Editing a minibinder against molybdopterin synthase

The target was the catalytic subunit of molybdopterin synthase from a Rhodobiaceae bacterium, an enzyme that helps make the molybdenum cofactor.

Target sequence: MIKVQIQKKKFNPQKILKNAEKDKKYGALVSFIGSVREETSNGKIKSLFIEHYENMAEKVIYKTALSAKEKWNLDYCYIIHRYGKLNAGESIVMVITCSKHRKEAYAANQHIIDWLKINAPFWKKEIFENESKWVEQTV

The starting binder, 67 residues long: EKIYKVKAGGKEYNLSEKEIKKILKEADKKLSDEAIENLVEELREDPPKARQKLKVFLLFYQLFINQ

This is the structural model for those sequences.
Amino acid sequence: MIKVQIQKKKFNPQKILKNAEKDKKYGALVSFIGSVREETSNGKIKSLFIEHYENMAEKVIYKTALSAKEKWNLDYCYIIHRYGKLNAGESIVMVITCSKHRKEAYAANQHIIDWLKINAPFWKKEIFENESKWVEQTV
Amino acid sequence: EKIYKVKAGGKEYNLSEKEIKKILKEADKKLSDEAIENLVEELREDPPKARQKLKVFLLFYQLFINQ
């Protein structure tokens, strides 16, 4: 099963994790949570503003999740990513991968996170007290 | 003729403005010619945000159109 959510609203990682464990009998669950860091290479930020194209973001992320599920034989793959204004400390993204054994769940999770860091179909503006700056995606 | 160097999906592209317009139109057929021209104008003036937008279109093109 693959589930991809792209939303403006905050999400609760604890609730998402409980739902992933509730009805599944897999040997491994790996989760990753990315959050807005207060300290960046450009200084101390107040918030992050994230935009995307509605027609593209979900499709691109779903195709990546499907590829990972097939390659590592995942039982479950869940990706949630926010957009809009996020304050420092808030969760941006959560990735859950579930499989029979830990090696595949770890490998798939790492792959998805690395892919999102480079290729996520979002663009971000760091908002400081006196200025703001659009961020280039890193390689 | 100006050439734009852009990385998307782990691939490096060297694109003229003509090639960029073709990719944008193929990636999203609902884009008007005016919207395409505005993005190209943005690429000339403020490359960080415009480059990020172009990267998203190139990634979509690579994944769903030019397989």

The site on the target combined a helical surface (M56, K59, V60, K63, W115, N119), the strand residues W123 and W134, and nearby loops. The binder faced it mainly with its third helix. All structures, and all gains or losses in binding, were computed rather than measured.

With P48S and F57Q, predicted binding went down. No reliable pose emerged. Binder P48, in the loop before helix 3, had only grazed target E136, but F57 had rested against target Y53 and M56. A polar glutamine plausibly suited that greasy patch less well, though the edits were not tested apart.

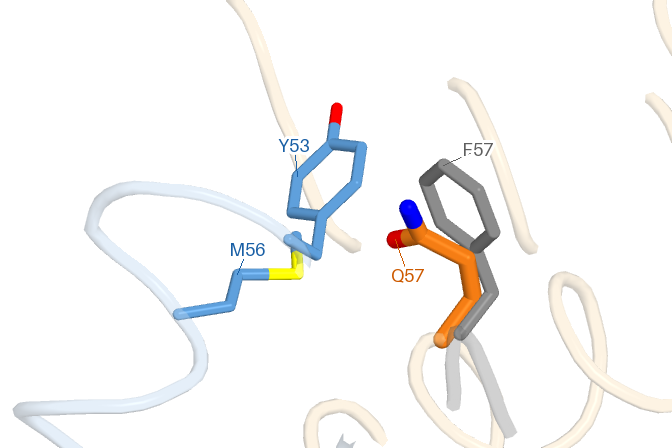
F57Q beside target Y53 and M56, with the old side chain gray, the new one orange and target residues blue. Each close-up shows one of several predicted models, with close polar atoms joined by dashes; the discussion ignores those that don't recur across predictions.

The K49R and L63I variant was predicted to bind about as well as the starting design, which was retained. In the loop, arginine preserved lysine's salt bridge to target E51 and contact with W134, but lost W123. On helix 3, isoleucine leaned on target K63, giving up leucine's contact with V60 and its backbone hydrogen bond. A new salt bridge from binder K53 to target E51 may have helped offset this.

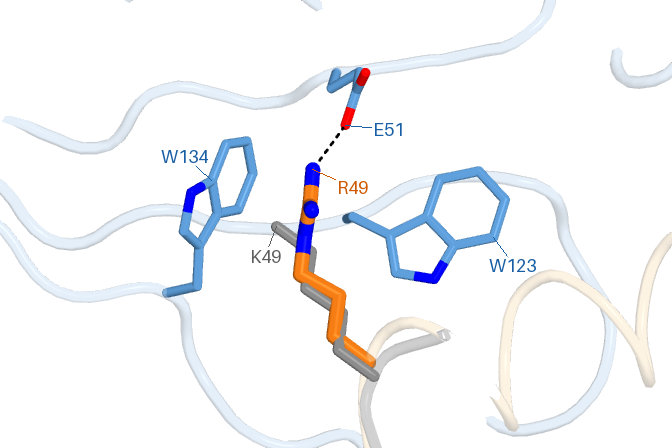
K49R near target E51, W123 and W134, with the old binder laid onto the new pose.

Predicted binding by the R51A and K55I variant trailed that of the starting design. It could not be placed with confidence. Neither helix 3 residue had done much, with R51 lacking a steady partner and K55 just brushing target Q137, so the contacts did not explain the drop.

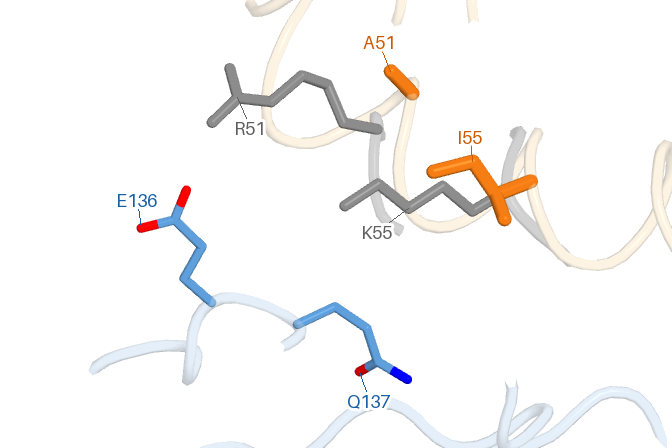
K55I and R51A near target E136 and Q137.

For K55R with L63M, binding was expected to be much stronger, and this became the best design so far. Arginine, with its long reach and branched set of donors, hydrogen-bonded to the target backbone at N119, A120 and F122 and lay against Q137. Flexible methionine kept leucine's contacts with target V60 and K63 and also reached W115. Either edit, or both, could have supplied the gain.

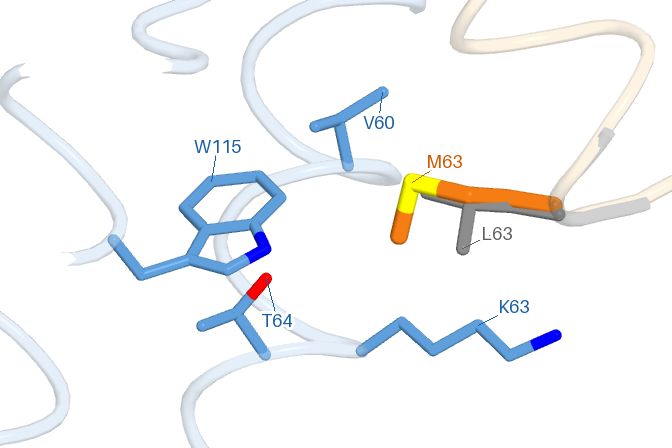
L63M among target V60, K63, T64 and W115.

For A8Y with F64K, the model expected binding to fall sharply. On strand 1, tyrosine merely skimmed target N119, as alanine had. On helix 3, F64 had covered target K59, V60 and K63, whereas lysine found no stable partner. A ring can pack on the hydrocarbon stems of lysines, while another positive charge was probably unwelcome between them.

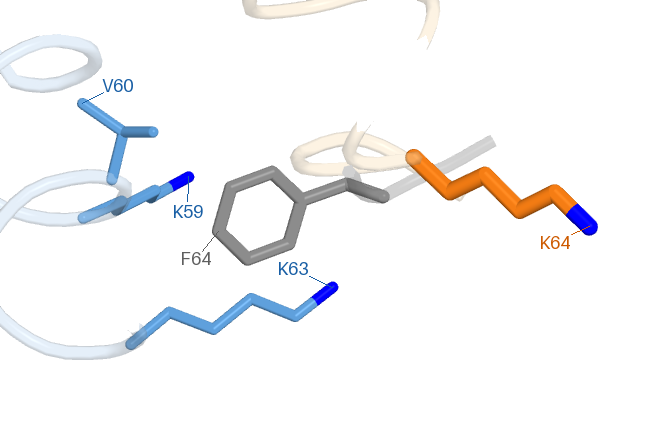
F64K near target K59, V60 and K63.

Making R51G and M63F sent predicted binding far down. In the best design so far, binder R51 formed a salt bridge with target E136; glycine lost it and may also have loosened the helix. Phenylalanine kept methionine's contacts with target V60, K63 and W115, so any cost of its rigid ring was not apparent there.

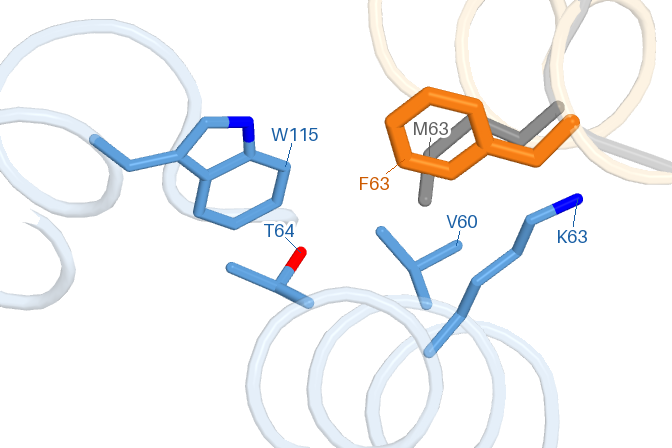
M63F among target V60, K63, T64 and W115.

The K7I and R55K variant was predicted to bind less avidly than the best design so far. Isoleucine on strand 1 added only a glancing contact with target V139. Lysine traded arginine's hydrogen bonds to the target's N119–F122 backbone for a bond to I118, suggesting that positive charge alone could not replace arginine's geometry.

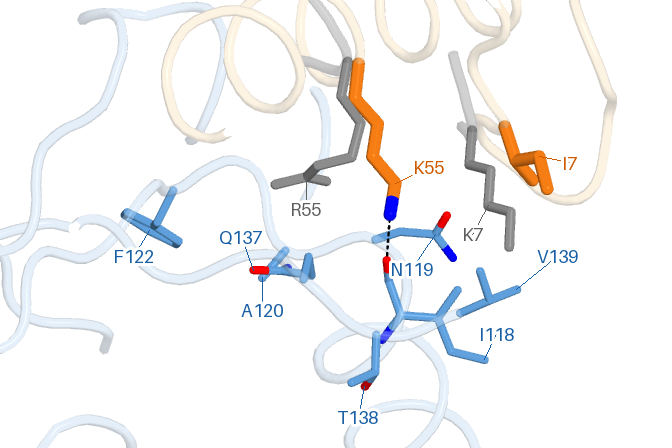
R55K and K7I near target I118, N119, A120, F122 and Q137 to V139.

Predicted binding by the P47T and K49P variant surpassed that of the best design so far, and both edits were carried forward. Loop position 47 had no lasting target contact before or after. Proline at 49 gave up the salt bridge to target E51 but still sat against W123 and W134, and binder L59 regained contact with target V60. Proline rings stack well on tryptophan, and this one may also have stiffened the approach to helix 3.

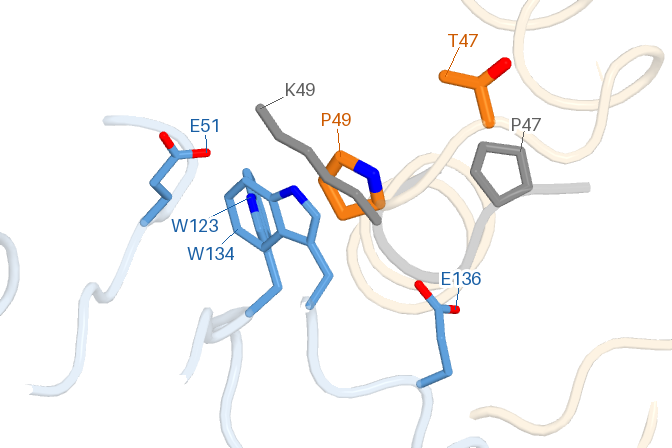
K49P and P47T near target E51, W123, W134 and E136.

For P49M with M63T, binding was expected to be much weaker than for this updated design. No trustworthy pose was found. The edits removed both the proline against target W123 and W134 and the methionine reaching target W115, a distance that short, polar threonine seemed unlikely to span.

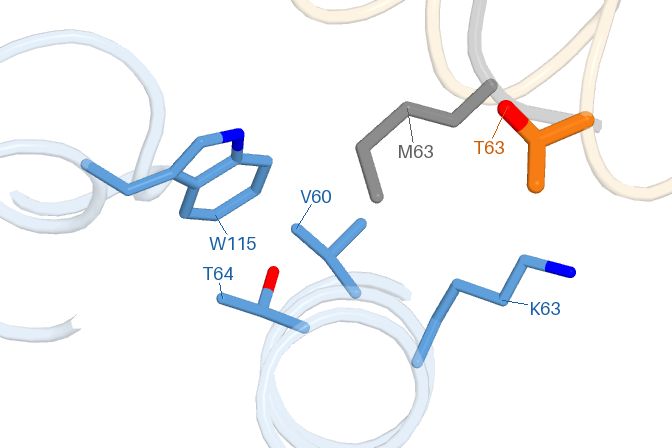
M63T near target V60, K63, T64 and W115.

For F60A with F64R, the model expected a steep fall in binding. Alanine retained contact with target M56 but lost K59, and arginine hardly touched K63 where phenylalanine had covered K59, V60 and K63. Binder I65 moved against target K59 and V60, apparently a poor substitute for the rings.

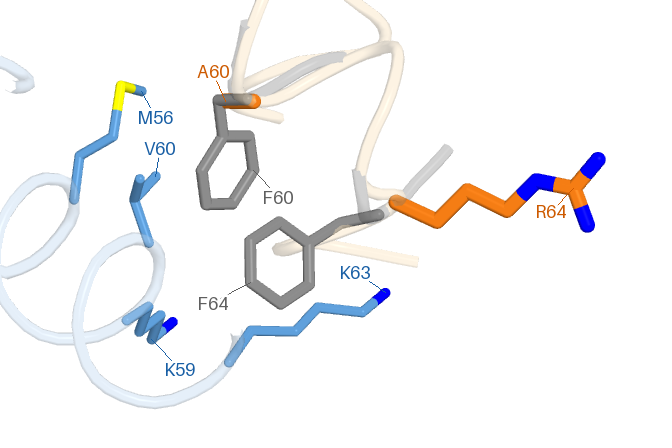
F60A and F64R near target M56, K59, V60 and K63.

With P48A and M63W, predicted binding dropped a long way. The binder had no dependable pose. Its P48 had by now settled against target W134, where alanine offered less surface, and tryptophan may have been too bulky for methionine's place among target V60, K63 and W115.

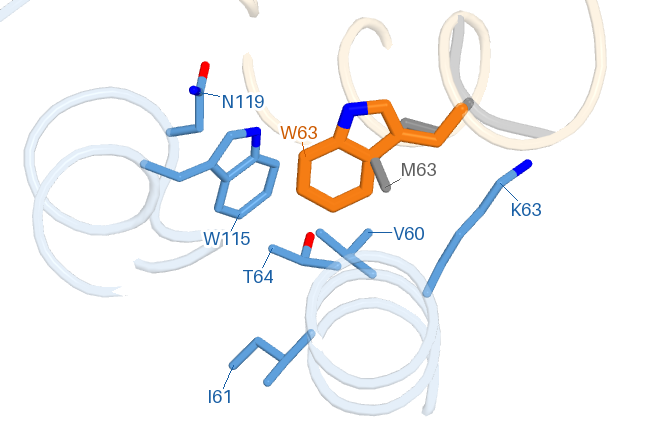
M63W near target V60, I61, K63, T64, W115 and N119, with the variant laid onto the earlier design's pose.

The A8N and F57W variant was predicted to bind far less avidly than the best design so far. Position 8 still only brushed target N119. Tryptophan kept phenylalanine's packing on target Y53 and M56 and added a hydrogen bond to Y53. However, binder G9 lost its backbone hydrogen bond to target N119, and binder P48 and P49 lost target W134 and W123, respectively. The local gain seemed outweighed by losses elsewhere.

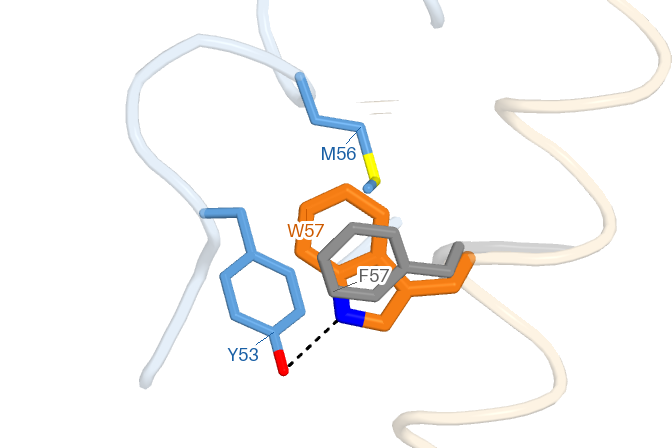
F57W beside target Y53 and M56.

Predicted binding by the K53Y and F60V variant fell well short of the best design so far. The new helix 3 tyrosine touched target Y53 and W123, just as lysine had. Valine, like alanine before it, reached target M56 but not K59, and binder P49 slipped off target W123. Position 60 appeared to need a larger side chain.

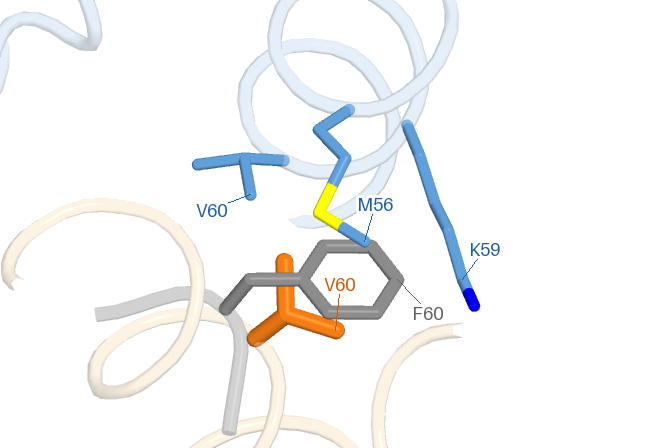
F60V near target M56, K59 and V60.

For R55I with M63Q, we would expect much weaker binding. Isoleucine could not donate arginine's hydrogen bonds to the target backbone at A120 and F122. Glutamine, similar to methionine in length but polar, only skirted target K63 and W115. The pose shifted, and binder G9, Q52 and L59 lost contacts too.

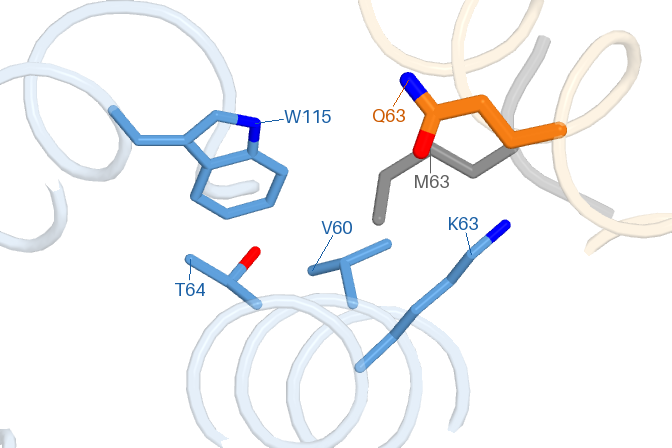
M63Q near target V60, K63, T64 and W115.

For Q52F with M63L, the model expected binding to decline steeply. On helix 3, phenylalanine added target V135 and E136 to glutamine's contacts with W123 and Q137. Yet leucine failed to reach target W115, and binder P49 lost target W123. Touching more residues did not ensure a better prediction.

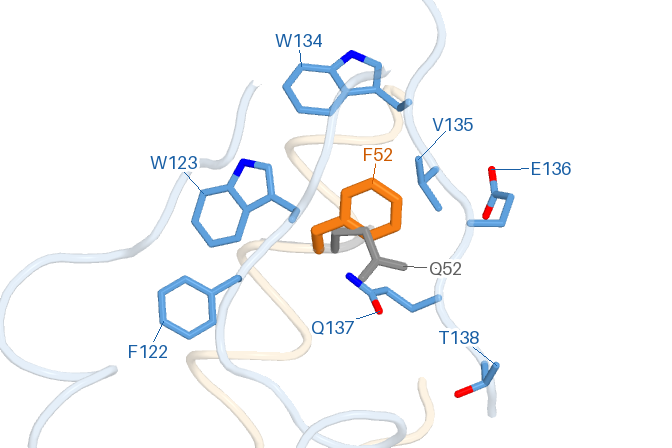
Q52F among target F122, W123 and W134 to T138.

Introducing K53F and F57L drove predicted binding far down. No convincing pose remained. Binder K53 had lain against target Y53 and W123, and F57 against target Y53 and M56. Both replacements were hydrophobic, which hinted that shape mattered here as well as greasiness.

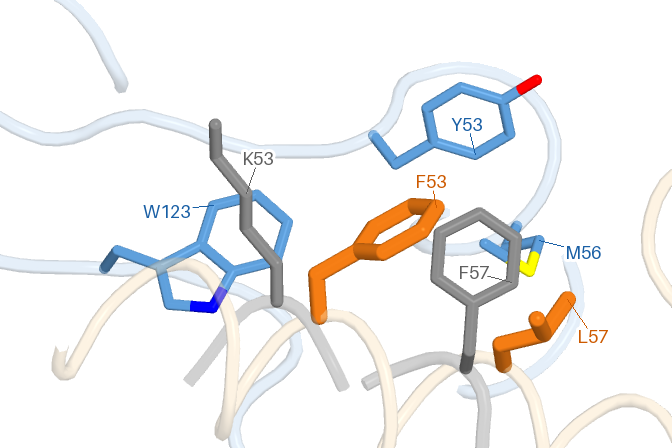
K53F and F57L near target Y53, M56 and W123.

The best design overall carried P47T, K49P, K55R and L63M. It had a confidently modelled interface and was predicted to bind much more strongly than the start.

Final sequence: EKIYKVKAGGKEYNLSEKEIKKILKEADKKLSDEAIENLVEELREDTPPARQKLRVFLLFYQMFINQ

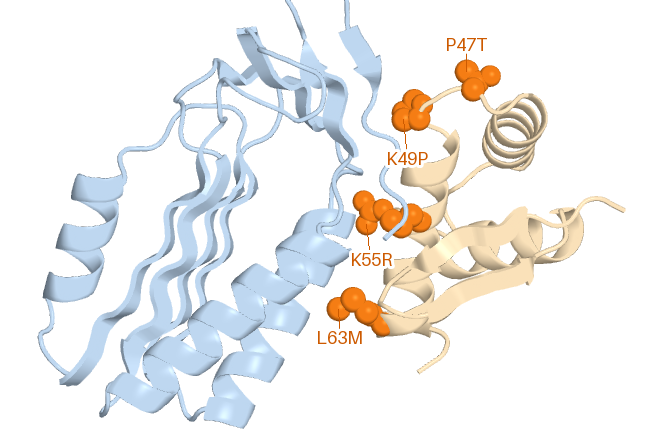
The final complex, with the target pale blue, the binder pale orange and side chains that differ from the start as orange spheres.

The predictions favored a binder with a hydrophobic face on helix 3: phenylalanines at 57, 60 and 64 covering target Y53, M56, K59, V60 and K63, supported by binder V56 and L59, and a slender methionine at 63 reaching target W115. They favored arginine at 55 to hydrogen-bond to the target backbone at A120 and F122. Around target W123 and W134 they favored prolines at binder 48 and 49, with Q52 and K53 alongside, while binder G9 held its backbone bond to target N119.

They disfavored small side chains at binder 60, positive charge at 64, polar or aromatic residues at 63, the replacements tried at 55 and 57, and new contacts gained at the expense of existing ones. Because every variant carried two edits, these preferences for individual positions remained inferences.